The starting design was a 65-residue minibinder that laid its first strand alongside the tail of its target, a DUF179 domain-containing protein from Deinococcus, and rested its second helix on the neighbouring surface.

Target sequence: MTLSMLVATPQLAGSVFERGVLLLLEEQGGALGLLLNRPAGVSIGDLLPDAGQAARSLPAYQGGPVERSAGWCLYASPTGEAAETELAPQLWLSRDREVLGRLLAGEQPFYLLLGYAGWAPGQLEREEREGSWLWGEVSSEDLGALLWGTPDERKWLAASELLGTLPGNVVGGAQA

Starting binder sequence: GPIIFMGKVSKEKIEELLKQGISVIVADYDENKMYLYNAKTGEKKEYTVTQKEARKKRKELIKLA

Here is the predicted structure of the unmutated complex.
């Protein structure tokens, strides 16, 4: 089972995506991405005072610049609620409030990602051609190691290596 | 590892890198071509790929370089 990832090249230095690593969720004609390595600077307990003991110390994350008040949950084990999607073995995604409630009350670690990144049809491909993104597939096992076993500050280089190269080895064409 | 150009690159730049012992991969998306210039063997290989196919081919070519 493989999943699509984006890794920002140095060309994106200074942008909101600088050194960013995104899980890519492709939907009918466009693309949606969730940043995996951008902590929001607050804990889940700061945002949601009723969070249980295990959840309250987890950091909240910035998932992207669009709809920053909307939360996405990324987690390893299903909660049992109907509105959750298995992206891969041991990798689940949900925007459902009941799922969030289960995660907040439970013991498993999870990502709460606030907002997302979006691309119009063709836009991400153009950005790839310009050298802004390293775009590729990773196994679910490797993504799991990145999510649960790799500190945020190490994710950029780790993800680049999973895609076969260092970010500095990728150069955009001379189209500008 | 090899240097990977996401687009056209001059012959001069490729030769410069090859002289330094650095292999070069070029993804020429406008022409649906990828090239591997292997500094170890001196060979140039050409592949016809779409932009999507190029992502997988890139991983293969990195291993060859």
């Amino acid at each position: 089972m493989t999943l699509s990832m984006l890794v920002a090249t140095p060309q994106l230095a200074g942008s909101v995506f600088e050194r960013g690593v995104l899980l890519l969720l492709e939907e009918q004609g466009g693309a949606l991405g969730l940043l995996l390595n951008r902590p929001a600077g607050v804990s889940i307990g700061d945002l949601l005072p009723d969070a249980g003991q295990a959840a309250r110390s987890l950091p909240a994350y910035q998932g992207g610049p669009v709809e920053r008040s909307a939360g996405w949950c990324l987690y390893a084990s299903p909660t049992g609620e109907a509105a959750e999607t298995e992206l891969a073995p041991q990798l689940w995604l949900s925007r459902d409030r009941e799922v969030l409630g289960r995660l907040l009350a439970g013991e498993q670690p999870f990502y709460l990602l606030l907002g997302y990144a979006g691309w119009a049809p063709g836009q991400l491909e153009r950005e790839e051609r310009e050298g802004s993104w390293l775009w590729g597939e990773v196994s679910s096992e490797d993504l799991g190691a990145l999510l649960w076993g790799t500190p945020d500050e190490r994710k950029w280089l780790a993800a680049s290596e999973l895609l076969g190269t260092l970010p500095g080895n990728v150069v955009g064409g001379a189209q500008a | 590892g090899p240097i990977i150009f996401m687009g056209k690159v001059s012959k001069e730049k490729i030769e410069e890198l090859l002289k330094q012992g650095i292999s070069v991969i070029v993804a020429d998306y406008d022409e649906n071509k990828m090239y591997l210039y292997n500094a170890k063997t001196g060979e140039k290989k050409e592949y016809t790929v779409t932009q999507k196919e190029a992502r997988k081919k890139r991983k293969e070519l990195i291993k060859l370089a």

The binder's I4 and M6 made backbone hydrogen bonds along the target's N169, V171 and G173. Its D30 and R55 formed salt bridges with the target's R129 and E128, respectively, while its R58, K59 and I62 lay against the target around W135 and L163. Throughout, residues numbered above 65 belong to the target, and the rest to the binder.

All structures and all effects on binding were computed, not measured. Each variant was built from, and compared with, the best design up to that point, called the parent.

The first change was P to H at position 2, in the binder's first strand, where proline only grazed the target's T165 and N169. The predicted outcome was an improvement in binding. Histidine made a hydrogen bond to T165, which proline's side chain cannot do, and this probably outweighed the loss of contacts from I3 to N169 and from M6 to G173. The variant became the parent.

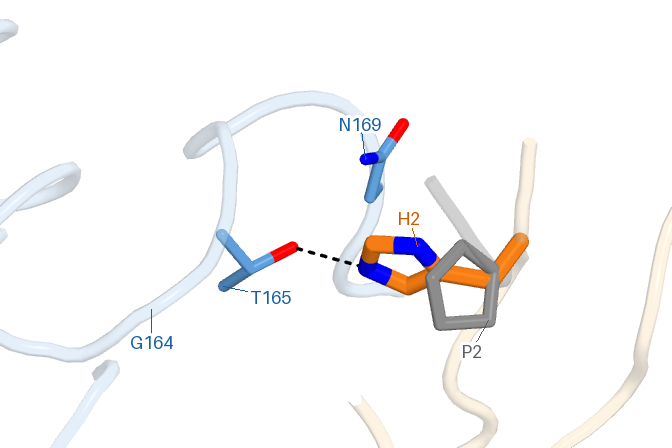
P to H at position 2, with the old side chain in gray, the new one in orange and the target's G164, T165 and N169 in blue. Only one of the repeated predictions is pictured each time, with dashes for its possible hydrogen bonds; a bond that most other predictions lack is treated as absent in the text.

The next variant combined I to M at position 3, M to I at position 34 and Q to P at position 51. I3 had brushed N169 and V171, M34 had no lasting target contact, and Q51 had hydrogen bonded to E125, E128 and R129. Judged against the parent, the modelled hold on the target was firmer. M3 settled against N169, H2 gained a hydrogen bond to N169, and M6 and Y29 reached E128, while I34 and P51 made no steady contact. A better seated strand may have compensated for the lost glutamine contacts, but no single change can take the credit. All three were carried forward.

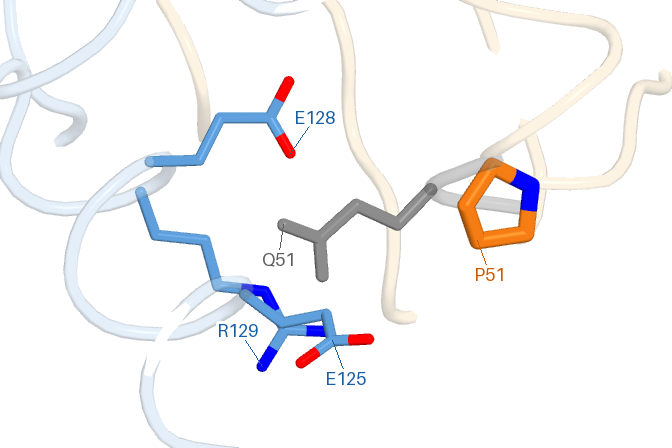
Q to P at position 51, beside the target's E125, E128 and R129.

Then came H to P at position 2, K to F at position 45 and I to L at position 62. H2 had been bonded to T165 and N169, K45 had no stable target contact, and I62 leaned on T165. The bottom line was far poorer predicted binding. Proline merely skimmed N169, F45 stayed out of the interface, and L62 lay against G164 and T165. Losing histidine's hydrogen bonds may have mattered, though the changes could not be separated. The parent stayed.

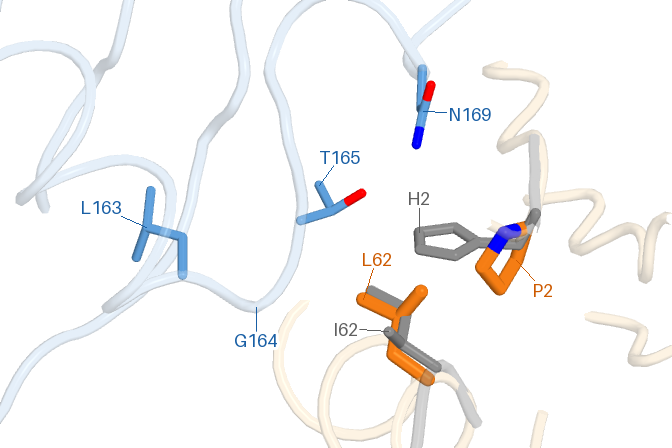
I to L at position 62 and H to P at position 2, with the target's L163, G164, T165 and N169.

R to K at position 55 altered the helix residue that formed a salt bridge with the target's E128 and rested on W135. The computed result was a large loss of binding, and arginine was kept. Lysine still touched W135 but gave up the bridge, which passed to R58, and the H2 bond to N169 disappeared. Positive charge alone was apparently insufficient here; arginine's longer reach and flat, branched tip may suit the spot better.

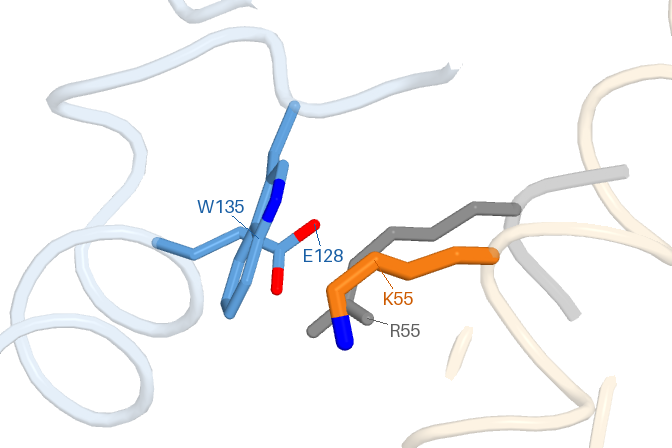
R to K at position 55, with the target's E128 and W135.

A to L at position 65 changed the binder's C-terminal residue, which had no persistent contact with the target. The predicted hold was about as firm as the parent's. Leucine found no partner either, so its extra hydrophobic surface presumably had nothing to offer. Alanine remained.

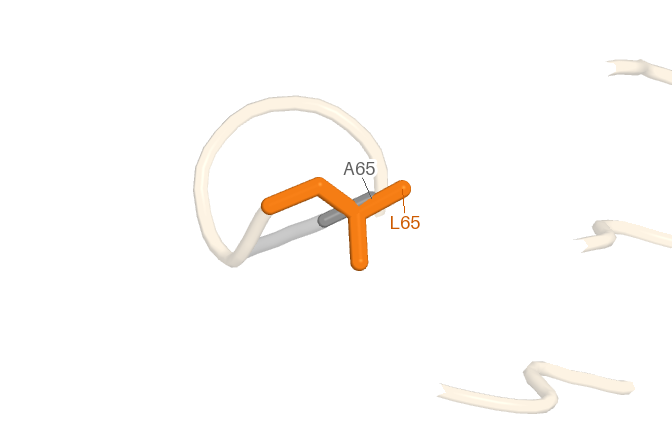
A to L at position 65, with no target residue near enough to show.

K to F at position 8 replaced a loop residue whose backbone was hydrogen bonded to that of the target's A174. The verdict was much poorer predicted binding, and the change was dropped. Phenylalanine lost that bond and only brushed G173 and A176, while H2 lost its bond to N169. Side chains influence how a loop sits, so the ring may have drawn the backbone away from its partner.

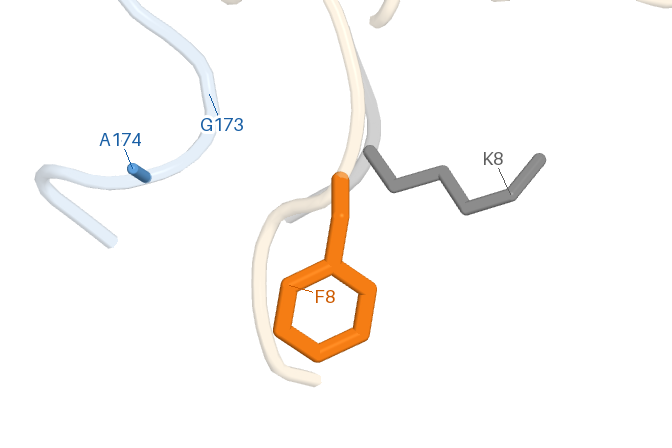
K to F at position 8, near the target's G173 and A174.

H to N at position 2 put a smaller polar side chain in place of the histidine bonded to T165 and N169. The outcome for modelled binding was a large loss. Asparagine can both donate and accept hydrogen bonds, yet it made only glancing contact with those residues, perhaps because it lacked the necessary reach or geometry. Histidine stayed.

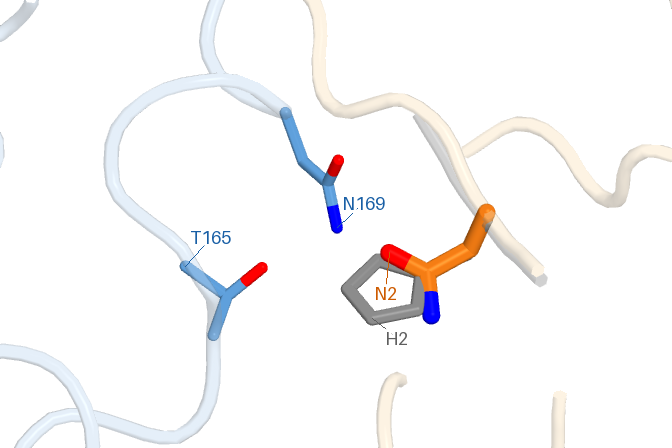
H to N at position 2, with the target's T165 and N169.

M to W at position 6 enlarged a loop residue that nestled among the target's E128, R129 and V170 and shared a backbone bond with V171. Compared with the parent, the expected hold was far looser. Tryptophan kept those contacts, touched G172 and added bonds to the backbones of E128 and G173. Elsewhere, H2 traded its side-chain bond to N169 for one involving backbone, and K59 no longer leaned on L163. The rigid ring may have strained the fit, though the local contacts did not explain the drop. Methionine was retained.

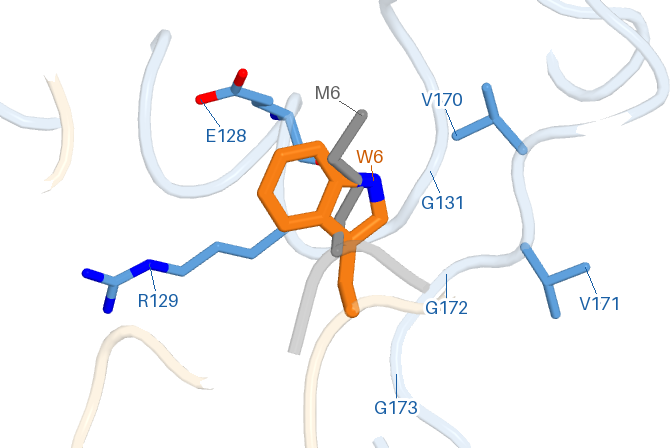
M to W at position 6, among the target's E128, R129, G131 and V170 to G173.

R to W at position 58 changed a helix residue that hydrogen bonded to the backbone of the target's W135. The upshot was improved predicted binding. Tryptophan kept a bond to that backbone, and the binder's strand gained contacts, from H2 to T165 and N169 and from M3 to V171. Meanwhile, Y29 largely let go of E128 and R129, and K59 lost its bond to L162. A broad ring that can still donate a hydrogen bond plausibly suited the hydrophobic surroundings of L134 and L163. This variant became the parent.

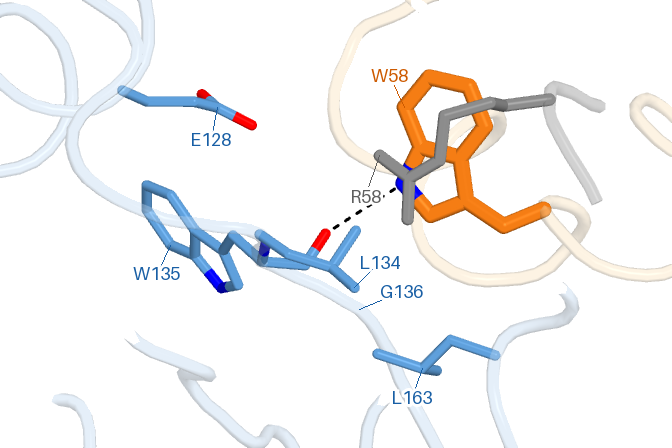
R to W at position 58, with the target's E128, L134, W135, G136 and L163.

Another variant joined G to S at position 7, K to L at position 8 and I to L at position 62. G7 had lightly touched G173, K8 had bonded to A174 and lain against Q175, and I62 had covered G164 and T165. The predicted effect on binding was a severe loss, leaving the parent in place. The binder could not be placed reliably on the target, so there were no new contacts to interpret. Replacing flexible glycine and its neighbour may have disturbed the loop, but no change could be singled out.

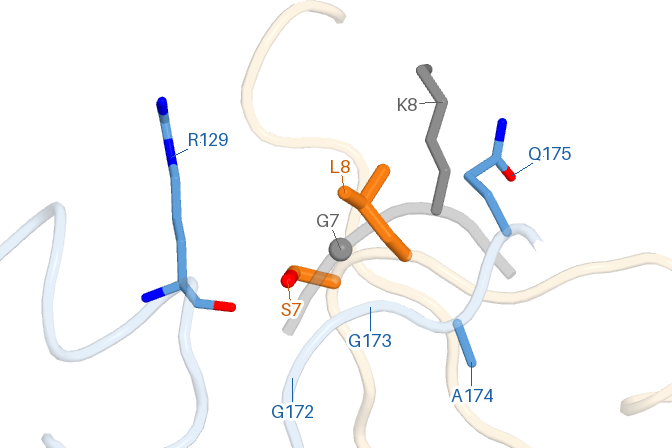
K to L at position 8 and G to S at position 7, overlaid on the parent's pose near the target's R129 and G172 to Q175.

M to Y at position 6 again replaced the methionine lying among E128, R129 and V170. Against the parent, the computed hold was much looser, and the variant was set aside. Tyrosine kept those neighbours and added a backbone bond to G173, but F5 and K8 lost their contacts with A174, and M3 left V171. Both aromatic replacements had now fared badly, suggesting that a bulky ring fitted here only at a cost to the rest of the interface.

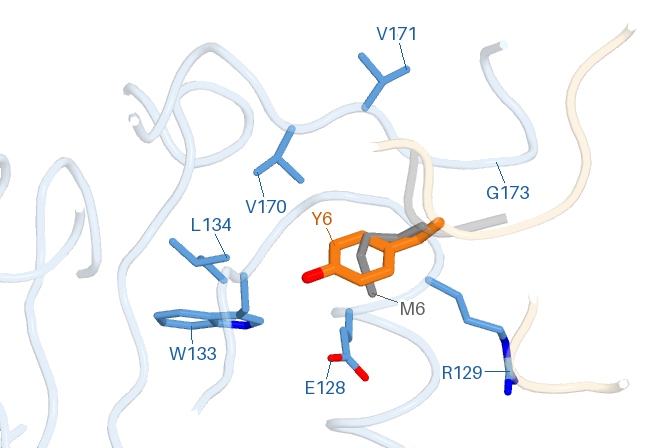
M to Y at position 6, with target residues including E128, R129, V170 and V171.

K to R at position 8, R to F at position 55 and K to I at position 59 arrived together. K8 had met A174 and Q175, R55 had bridged to E128 and lain along W135 to E137, and K59 had contacted L163 and G164. The bottom line was much weaker predicted binding, so the parent stayed. No dependable binding arrangement emerged. Phenylalanine cannot form a salt bridge, which was one possible cause among several.

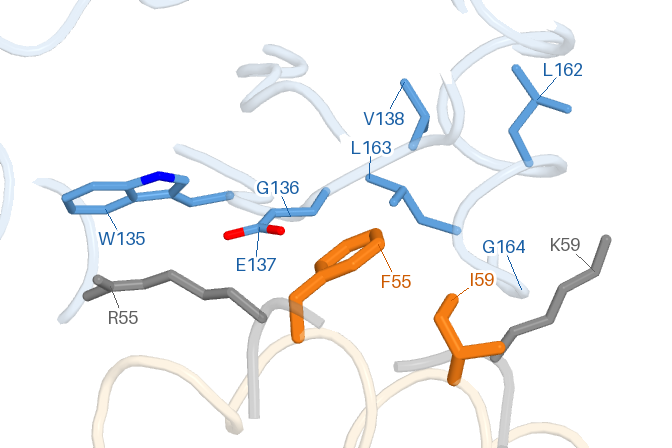
R to F at position 55 and K to I at position 59, overlaid on the parent's pose beside the target's W135 to V138 and L162 to G164.

H to V at position 2 exchanged the histidine that now rested on T165 and hydrogen bonded to both T165 and N169. The computed outcome was a large loss of binding, and histidine remained. Valine's backbone still bonded to N169, but its nonpolar side chain could not supply the other hydrogen bonds, the likely reason for the drop. More distant contacts with A174 and Q175 also slipped.

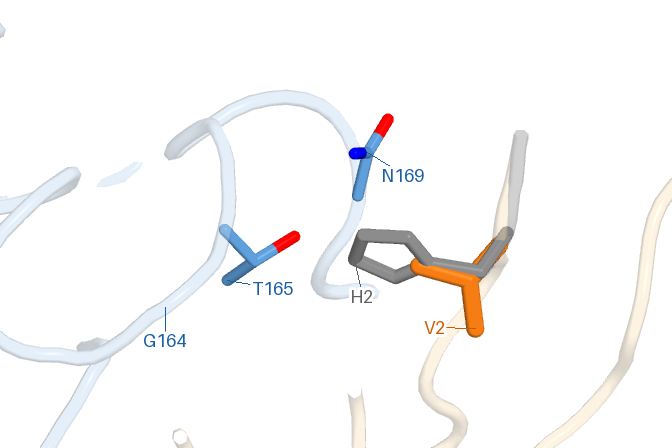
H to V at position 2, with the target's G164, T165 and N169.

Next were F to Y at position 5, K to D at position 8 and Y to F at position 29. F5 had rested on V171 and A174, K8 had held A174 and Q175, and Y29 had hardly reached E128. The modelled hold was far looser than the parent's, so none was kept. The binder shifted: F29 met E128, but Y5 lost A174, and the backbone bonds from positions 8 and 10 to A174 vanished. Reduced contact with the tail probably mattered, whichever change caused it.

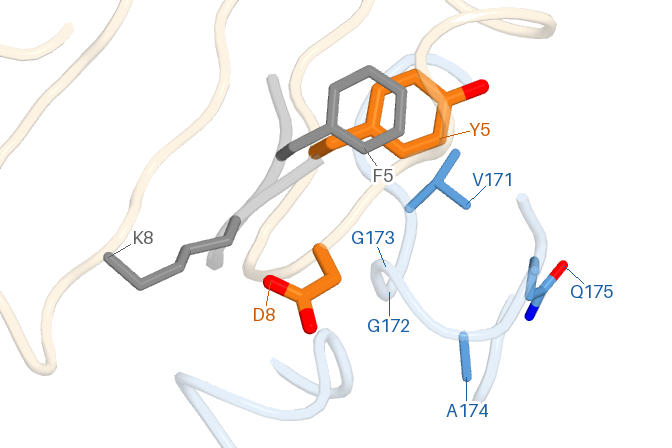
F to Y at position 5 and K to D at position 8, along the target's V171 to Q175.

K to Y at position 8 changed only the lysine that met A174 and Q175. The verdict was poorer predicted binding, and lysine stayed. Tyrosine just skimmed G173 and A176, while F5 and S10 also parted from A174. As with phenylalanine, a ring at this position seemed to unsettle the loop's pairing with the tail.

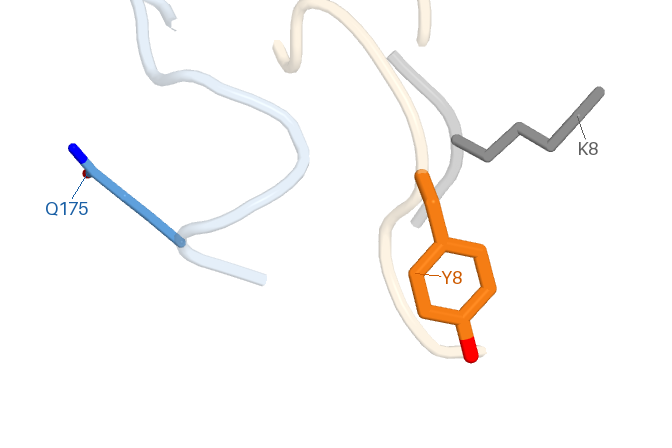
K to Y at position 8, beside the target's Q175.

A further variant combined R to H at position 55, K to N at position 56 and I to T at position 62. R55 had held its bridge to E128, K56 had leaned on E137, and I62 had covered G164 and T165. The outcome for predicted binding was a large loss, and the parent was retained. The binder's placement became too uncertain to read contacts from. Three shortened side chains may have left the helix poorly seated, though their individual shares were unknown.

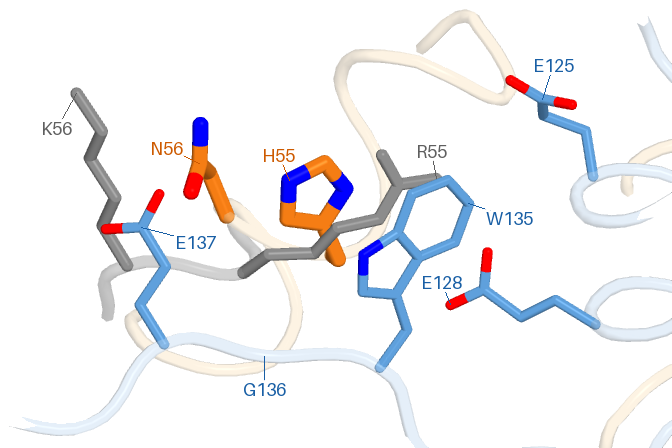
R to H at position 55 and K to N at position 56, with the target's E125, E128 and W135 to E137.

The best design overall carried H2, M3, I34, P51 and W58. It was predicted to bind far better than the starting design, with a confidently modelled interface.

Final binder sequence: GHMIFMGKVSKEKIEELLKQGISVIVADYDENKIYLYNAKTGEKKEYTVTPKEARKKWKELIKLA

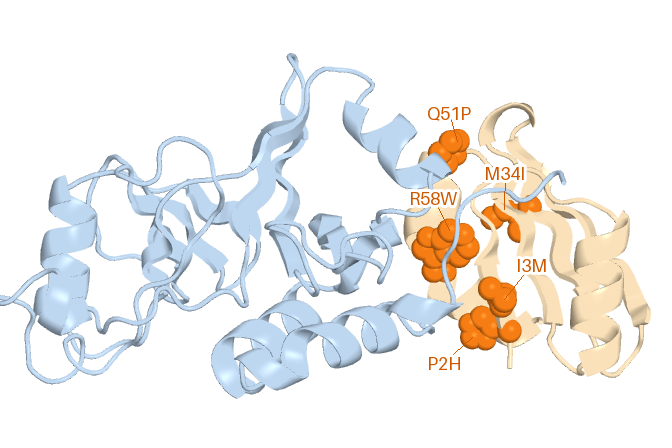
The whole final complex, with the target in pale blue, the binder in pale orange and the side chains that differ from the start as orange spheres.

Against this target, the predictions favored a binder strand paired with the tail, with histidine at position 2 bonding to T165 and N169, and hydrophobic side chains at positions 3 to 6 around V170 and V171. They preferred flexible methionine at 6 and lysine at 8, in a loop whose backbone met A174. On the helix, they favored arginine at 55 for the salt bridge to E128, and tryptophan at 58 as a bulky hydrogen-bond donor beside W135. The bridge from D30 to R129 and the contacts of K56, K59 and I62 completed the interface, though none was tested alone. The changes to avoid, by these predictions, were asparagine or valine at 2, aromatic rings at 6 or 8, and even the seemingly conservative lysine at 55.